The starting design is a 63-residue minibinder with three helices. Its second helix lies across the strands of the target, a pyridoxamine 5'-phosphate oxidase N-terminal domain-containing protein.

Target: MSTIPEKFADLFTVQKKAFAYLALVKKDGTPQVTPVWFDFDGMHIIINTARGRVKDKILHKHPKIALAIQDPDNAYRYIQVRGKVIAETEVGGYEMICQLNQKYHGNLNYPKRPEVRVTYEILPEHFSTMG

Starting design: GLSEEEQEEMEDFEKQFQVLEQKLAEAMEKDASDEEMMEIFFQLMMLYQELLKKLPEMEEFFH

The two are predicted to dock like this:
Amino acid sequence: MSTIPEKFADLFTVQKKAFAYLALVKKDGTPQVTPVWFDFDGMHIIINTARGRVKDKILHKHPKIALAIQDPDNAYRYIQVRGKVIAETEVGGYEMICQLNQKYHGNLNYPKRPEVRVTYEILPEHFSTMG
Amino acid sequence: GLSEEEQEEMEDFEKQFQVLEQKLAEAMEKDASDEEMMEIFFQLMMLYQELLKKLPEMEEFFH
């Protein structure tokens, strides 16, 4: 089990509000890379999306992932993570996106929409750093 | 709501993203070196920073 390099651990904190840039390959082989909100529970990277989105479909079926987390205050400082999805749940999914809203926007008031929120847990396996 | 000018800028960004995303997807499939992956990620992250500076409302699509 890999541990976060100490000099880059700040990028995983609530205070830093960094985005993760999640790399995915769609079913038809075409790529998608998007920034996402994330949290870190001390062991797993936590992301939340809605059922039926491209992110959801890919993470559900293809657990091997890569992402990068960039220092929002220094673009040349970032950490690349290779890892895998180890869990997904709809339980508490709306509450999780509200917690992410608190991290990034300072309140729990994420708009309630006719969607089912799903939380994915990603286990980091390998880190590479710059900066 | 994007303006017509903003729509044209978004189309230009989409072309640039397609090139870089294809490179990253191919690198992921061949299990490319960390150095190759990090360089592609860096370019994508810088491009997203440019997008958000010009079109900050695009953040709403990140969740």

The binder's Met38, Phe41, Phe42, Met45 and Tyr48 cover a surface that includes the target's Tyr21, Val33, Ala68 and Tyr78. The first helix touches target Pro31, and the binder's far end reaches target Phe19 and Trp37. All structures and binding outcomes here are computational estimates, and none has been measured.

Each design makes one mutation in the parent sequence, the best binder so far. A mutation is carried forward only if it is predicted to stabilize the complex.

## Met28 to Leu

Binder Met28, on the first helix, has no steady contact with the target. What does Leu do there?

Predicted stability stays about the same. Leu28 touches target Pro31, while binder Met38 loses target Met130, so the gain and loss may cancel.

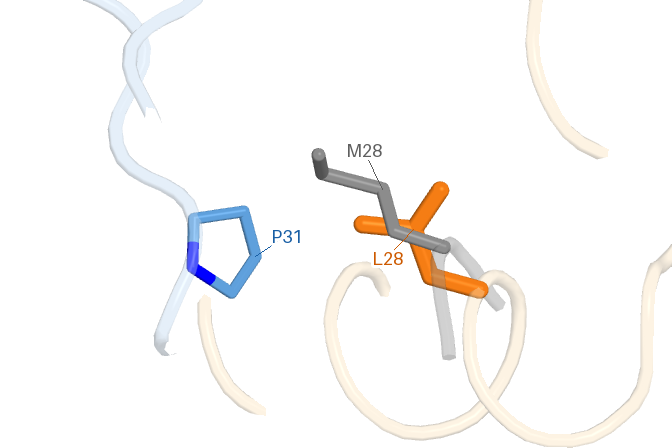
Met28 to Leu beside target Pro31, with the old side chain gray, the new one orange and target residues blue. In every panel, a dashed line is a polar contact in that particular model; only those that persist from model to model count as bonds in the text.

## Leu24 to Glu

Binder Leu24, on the first helix, only grazes target Val33. How does Glu compare?

It is predicted to destabilize the complex. Glu24 meets target Pro31, and several distant contacts shift. A charge is probably costly beside this nonpolar patch.

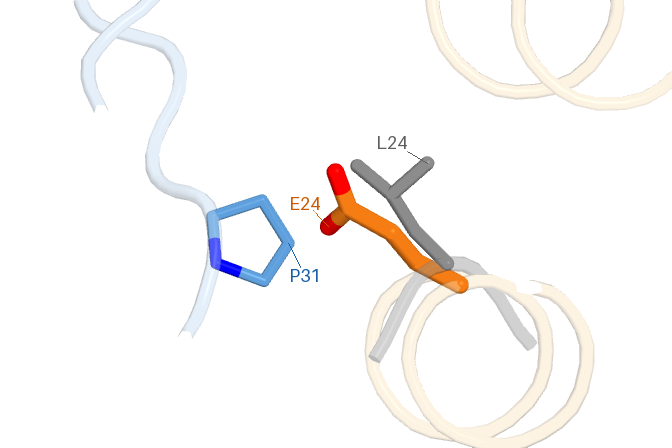
Leu24 to Glu, overlaid beside target Pro31.

## Gln22 to Met

Gln22, on the binder's first helix, has no regular partner on the target. Does Met make a difference?

No real change is predicted. Met22 finds no partner either, which likely explains the result.

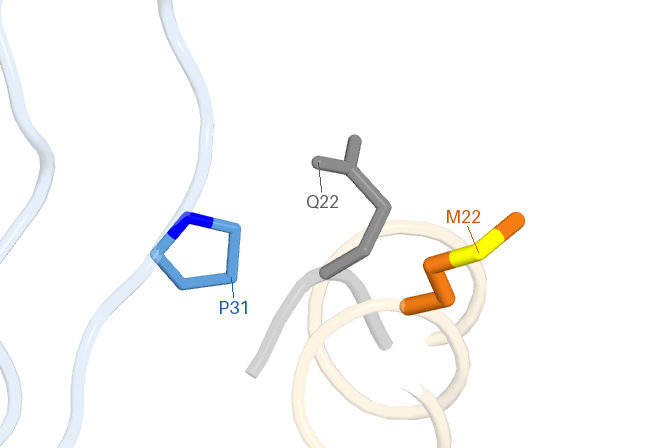
Gln22 to Met, with target Pro31.

## Met38 to Gln

On the second helix, binder Met38 rests against target Tyr78, Gln80, Ser128, Thr129 and Met130, and its backbone hydrogen-bonds to Tyr78. What follows from a change to Gln?

The mutation is predicted to destabilize the complex. Gln38 adds hydrogen bonds to target Ser128 and the Thr129 backbone, but packs against only Tyr78 and Met130. The bonds probably fail to repay the lost packing and the cost of removing water from an amide.

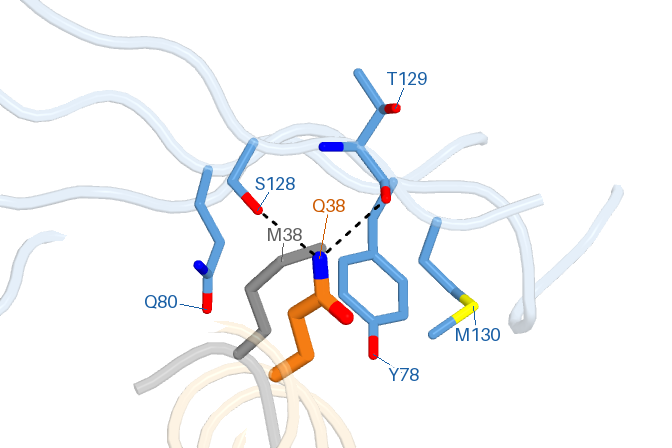
Met38 to Gln among target Tyr78, Gln80, Ser128, Thr129 and Met130.

## Met38 to Leu

Binder Met38 still occupies the site between target Tyr78 and Met130. What if it becomes Leu?

The complex is predicted to be about as stable as before. Leu38 keeps every contact except target Gln80. Together with the Gln result, this suggests that the site prefers a nonpolar side chain.

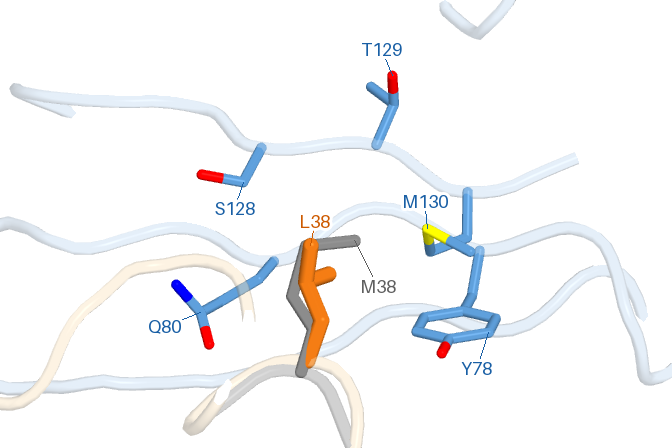
Met38 to Leu among target Tyr78, Gln80, Ser128, Thr129 and Met130.

## Gln49 to Leu

Binder Gln49, on the second helix, hydrogen-bonds to target Gln70. How does Leu fare in its place?

The prediction hardly moves. Leu49 gives up the bond and only brushes target Ala75. Either the bond is worth little, or contacts gained elsewhere make up for it.

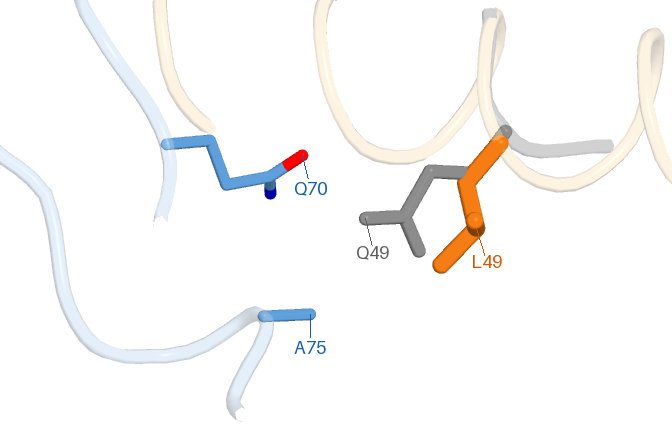
Gln49 to Leu near target Gln70 and Ala75.

## Gln22 to Arg

Binder Gln22 remains without a steady target contact. What does the longer, charged Arg do?

It leaves predicted stability essentially unchanged. Arg22 just reaches target Pro31, so this position appears peripheral to the interface.

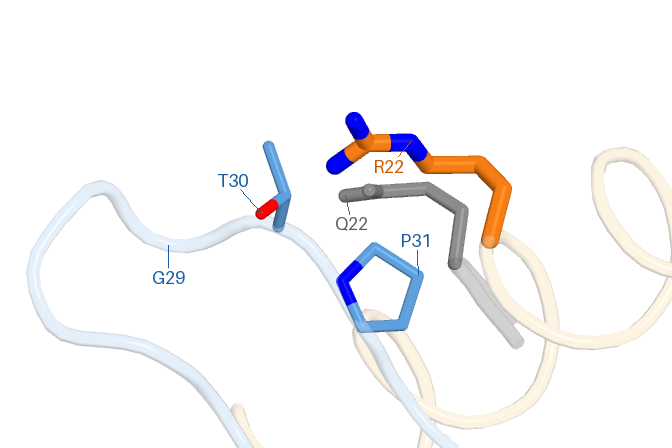
Gln22 to Arg near target Gly29, Thr30 and Pro31.

## His63 to Asn

The binder's terminal His63 lies against target Trp37, Ile97 and Tyr110. It hydrogen-bonds to Tyr110 and, through its backbone, to target Arg53. What happens with Asn?

Asn is predicted to stabilize the complex and enters the parent sequence. It loses Tyr110 but keeps the other contacts, bonds to the Trp37 backbone, and uses its own backbone to bond to target Thr49 and Arg117. The smaller side chain may let the terminus settle among these polar groups.

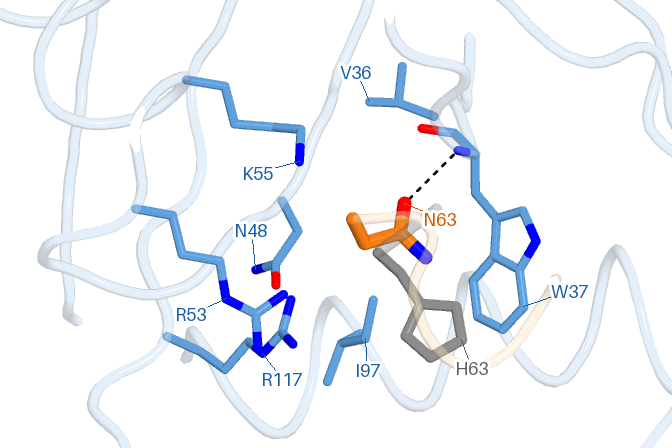
His63 to Asn, with target residues including Trp37, Arg53, Ile97 and Arg117.

## Gln49 to Arg

Binder Gln49 still has its hydrogen bond to target Gln70. How does Arg behave here?

This design is predicted to stabilize the complex, and it becomes the parent sequence. Arg49 keeps the bond, lies along target Gln70, Pro72 and Ala75, and bonds to the backbone of Asp71 and Pro72. Its length and multiple hydrogen-bond donors likely engage this loop in a way that Gln and Leu cannot.

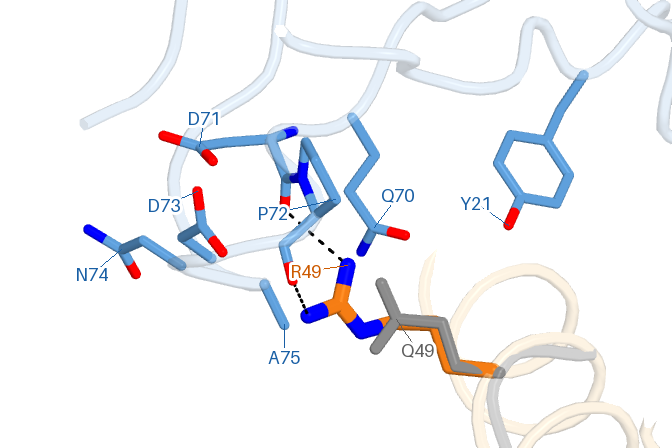
Gln49 to Arg beside target Tyr21 and the stretch from Gln70 to Ala75.

## Met38 to Leu alongside Arg49 and Asn63

In the updated parent sequence, Met38 touches target Tyr78 and Gln80. What does Leu do in this setting?

Again, predicted stability is little altered. Leu38 retains only Gln80, but its nonpolar bulk seems an adequate substitute.

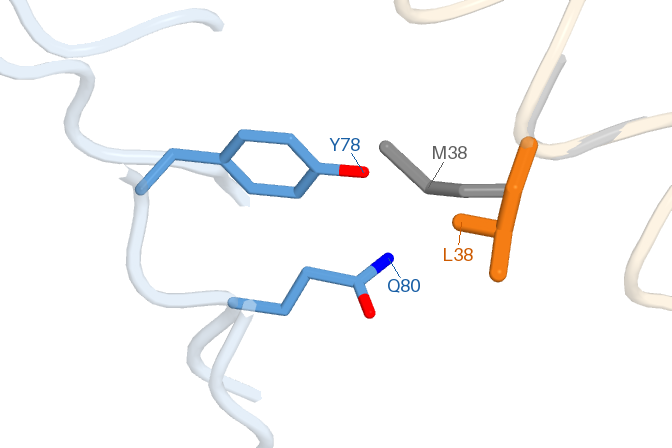
Met38 to Leu beside target Tyr78 and Gln80.

## Met37 to Gln

Binder Met37, on the second helix, makes no lasting contact with the target. Does a change to Gln matter?

It does: the mutation is predicted to destabilize the complex. Gln37 makes no lasting contact either, so the contacts do not explain the result.

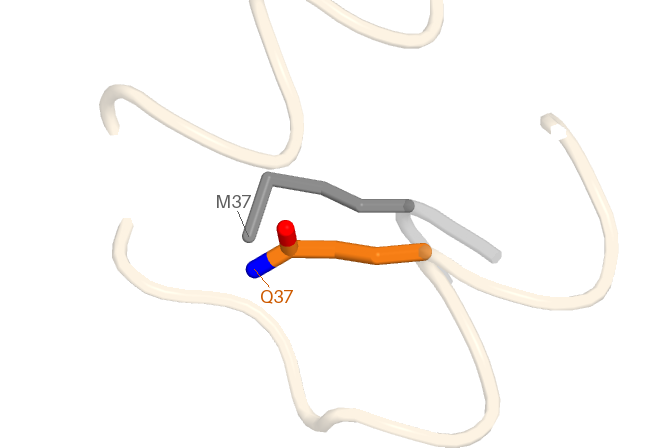
Met37 to Gln, with no target residue close enough to draw.

## Asp12 to Glu

Asp12, on the binder's first helix, has no steady target partner. What comes of lengthening it to Glu?

The predicted effect is neutral. Glu12 keeps the charge and likewise stays out of the interface.

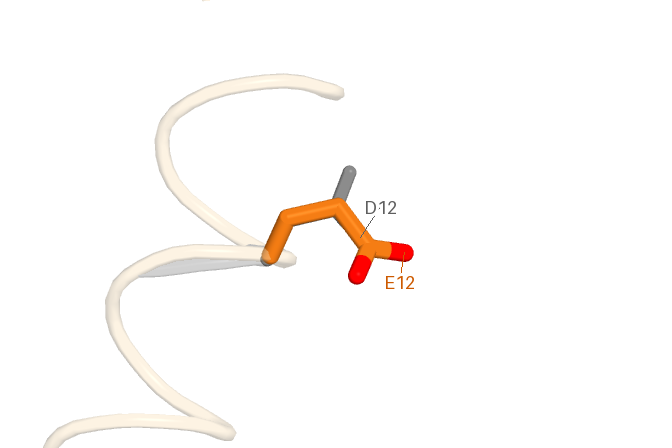
Asp12 to Glu, with no target residue near enough to show.

## Leu24 to Gly

Binder Leu24 now rests on target Pro31. What happens when Gly removes its side chain?

Stability is predicted to remain similar. Gly24 scarcely meets Pro31, while binder Ala25 shifts to target Thr30 and binder Met28 gains target Val25. These neighbours may compensate, and Gly, unlike Glu, brings no charge to the patch.

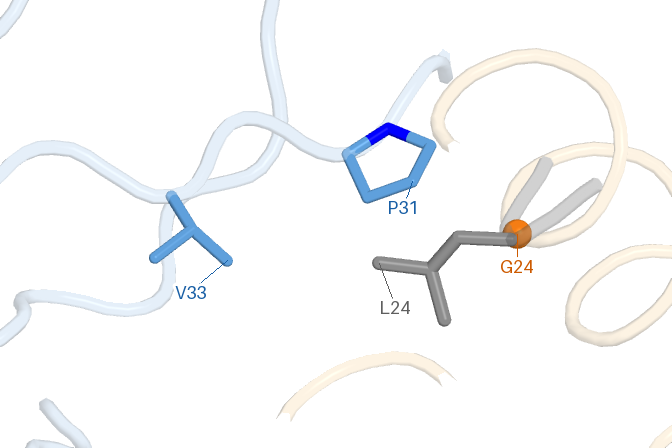
Leu24 to Gly near target Pro31 and Val33.

## Glu29 to Leu

Binder Glu29, late in the first helix, has no consistent target contact. How does Leu affect the design?

Leu29 is predicted to stabilize the complex and joins the parent sequence. It packs against target Val25, and the helix's contacts rearrange: binder Glu21 gains target Pro31 and Val33 as binder Leu24 and Met28 leave Pro31. Both the new hydrophobic contact and this reseating may contribute.

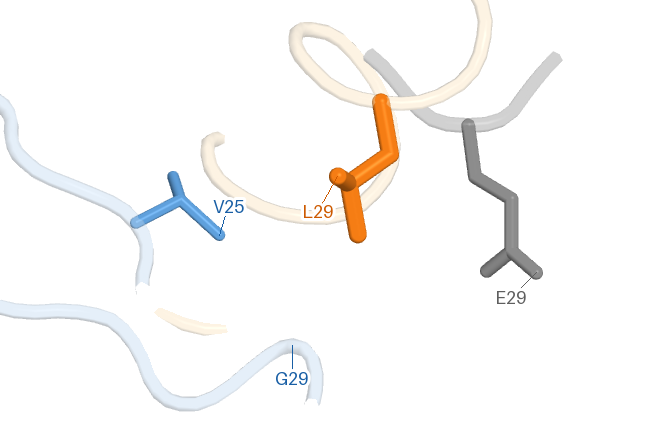
Glu29 to Leu, overlaid beside target Val25 and Gly29.

## Glu21 to Ala

Binder Glu21 now touches target Pro31 and Val33 and hydrogen-bonds to the Val33 backbone. What does shortening it to Ala do?

Little changes in predicted stability. Ala21 keeps only Pro31, and binder Asp31 switches its salt bridge from target Lys64 to Arg82. The Glu21 hydrogen bond therefore looks dispensable.

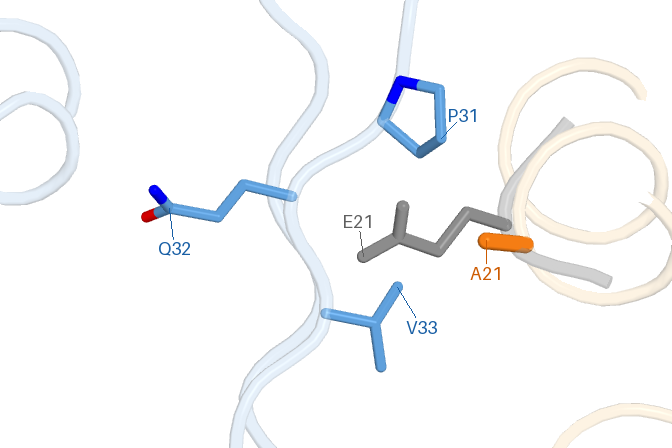
Glu21 to Ala beside target Pro31, Gln32 and Val33.

## Leu24 to Gln

With Leu29 in place, binder Leu24 sits against target Ala23 and Val33. How does Gln fare?

The change is predicted to destabilize the complex. Gln24 meets target Pro31 instead, and binder Glu21 loses its hold on Pro31 and Val33. As with Glu, a polar side chain seems poorly suited to this nonpolar surface.

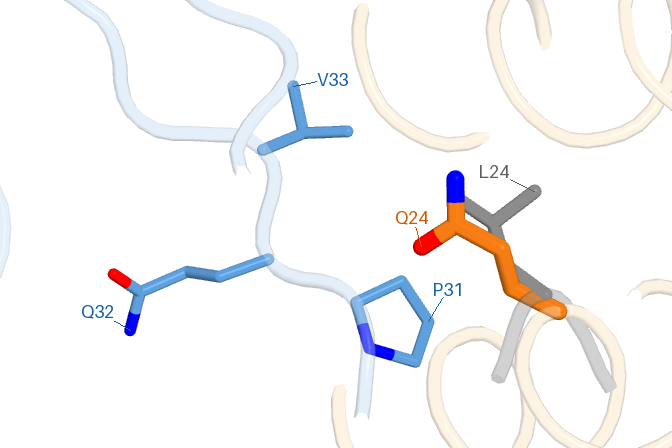
Leu24 to Gln, overlaid near target Pro31, Gln32 and Val33.

## Met37 to Arg

Binder Met37 now lies against target Gln80 and Arg82. What does Arg do in that spot?

Arg is predicted to destabilize the complex. It holds no steady contact, and binder Glu21 loses target Pro31 and Val33. Repulsion from target Arg82 is plausible, but neutral Gln was also unfavourable, so losing Met's nonpolar character may be the common cause.

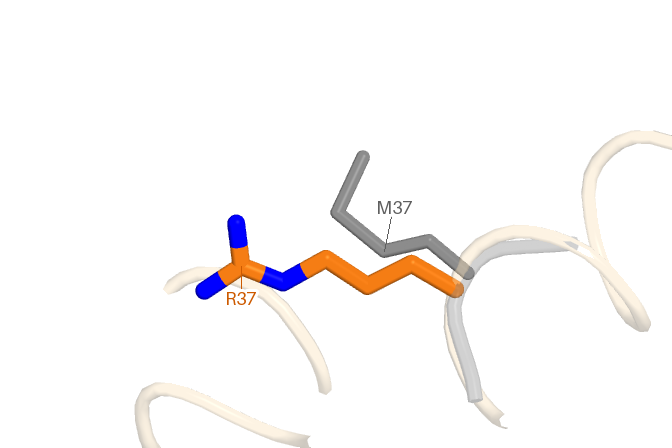
Met37 to Arg, overlaid, with no target residue close enough to draw.

## Phe62 to Tyr

On the third helix, binder Phe62 contacts target Phe19 and Pro35, and its backbone bonds to target Lys55. Does Tyr's added hydroxyl matter?

The two designs are predicted to be similarly stable. Tyr62 loses the backbone bond but keeps both packing contacts, suggesting that the ring is what counts.

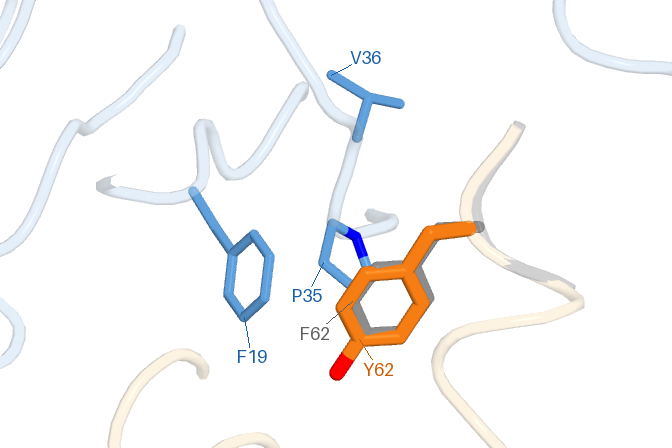
Phe62 to Tyr beside target Phe19, Pro35 and Val36.

## Leu44 to Ile

Binder Leu44, on the second helix, leans on target Val33. How does its isomer Ile compare?

No appreciable difference is predicted. Ile44 also meets Val33, which apparently accepts either branching pattern.

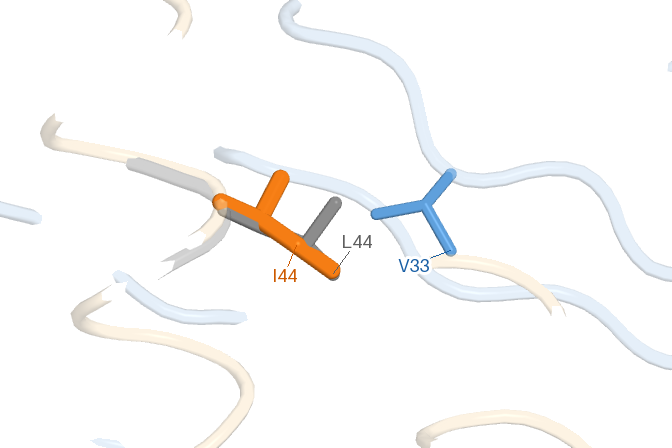
Leu44 to Ile against target Val33.

## What the target wants

The best design carries Glu29 to Leu, Gln49 to Arg and His63 to Asn. Together they are predicted to stabilize the complex greatly relative to the start, and the interface is modelled with confidence.

Final design: GLSEEEQEEMEDFEKQFQVLEQKLAEAMLKDASDEEMMEIFFQLMMLYRELLKKLPEMEEFFN

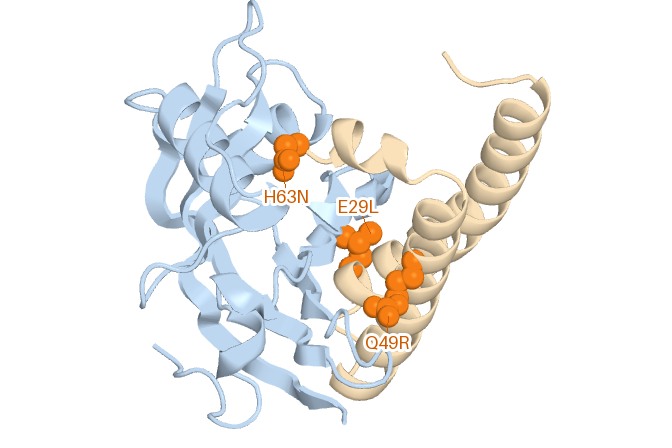
The final complex, with the target pale blue, the binder pale orange and the mutated side chains as orange spheres.

The predictions favour a largely nonpolar second helix across the target's strands. Binder Phe41, Phe42, Met45 and Tyr48 form much of that face, though no mutation tests them. Around them, the binder does well with Met at 37, Met or Leu at 38, Leu or Ile at 44, and Phe or Tyr at 62.

At the edges, the predictions favour binder Leu29 against target Val25, a long Arg49 reaching the backbone of target Asp71 and Pro72, and a compact Asn63 bonding beside target Trp37. Binder positions 12, 21 and 22 tolerate the substitutions tried. The changes to avoid are polar or charged replacements at binder positions 24, 37 and 38, even when they add hydrogen bonds.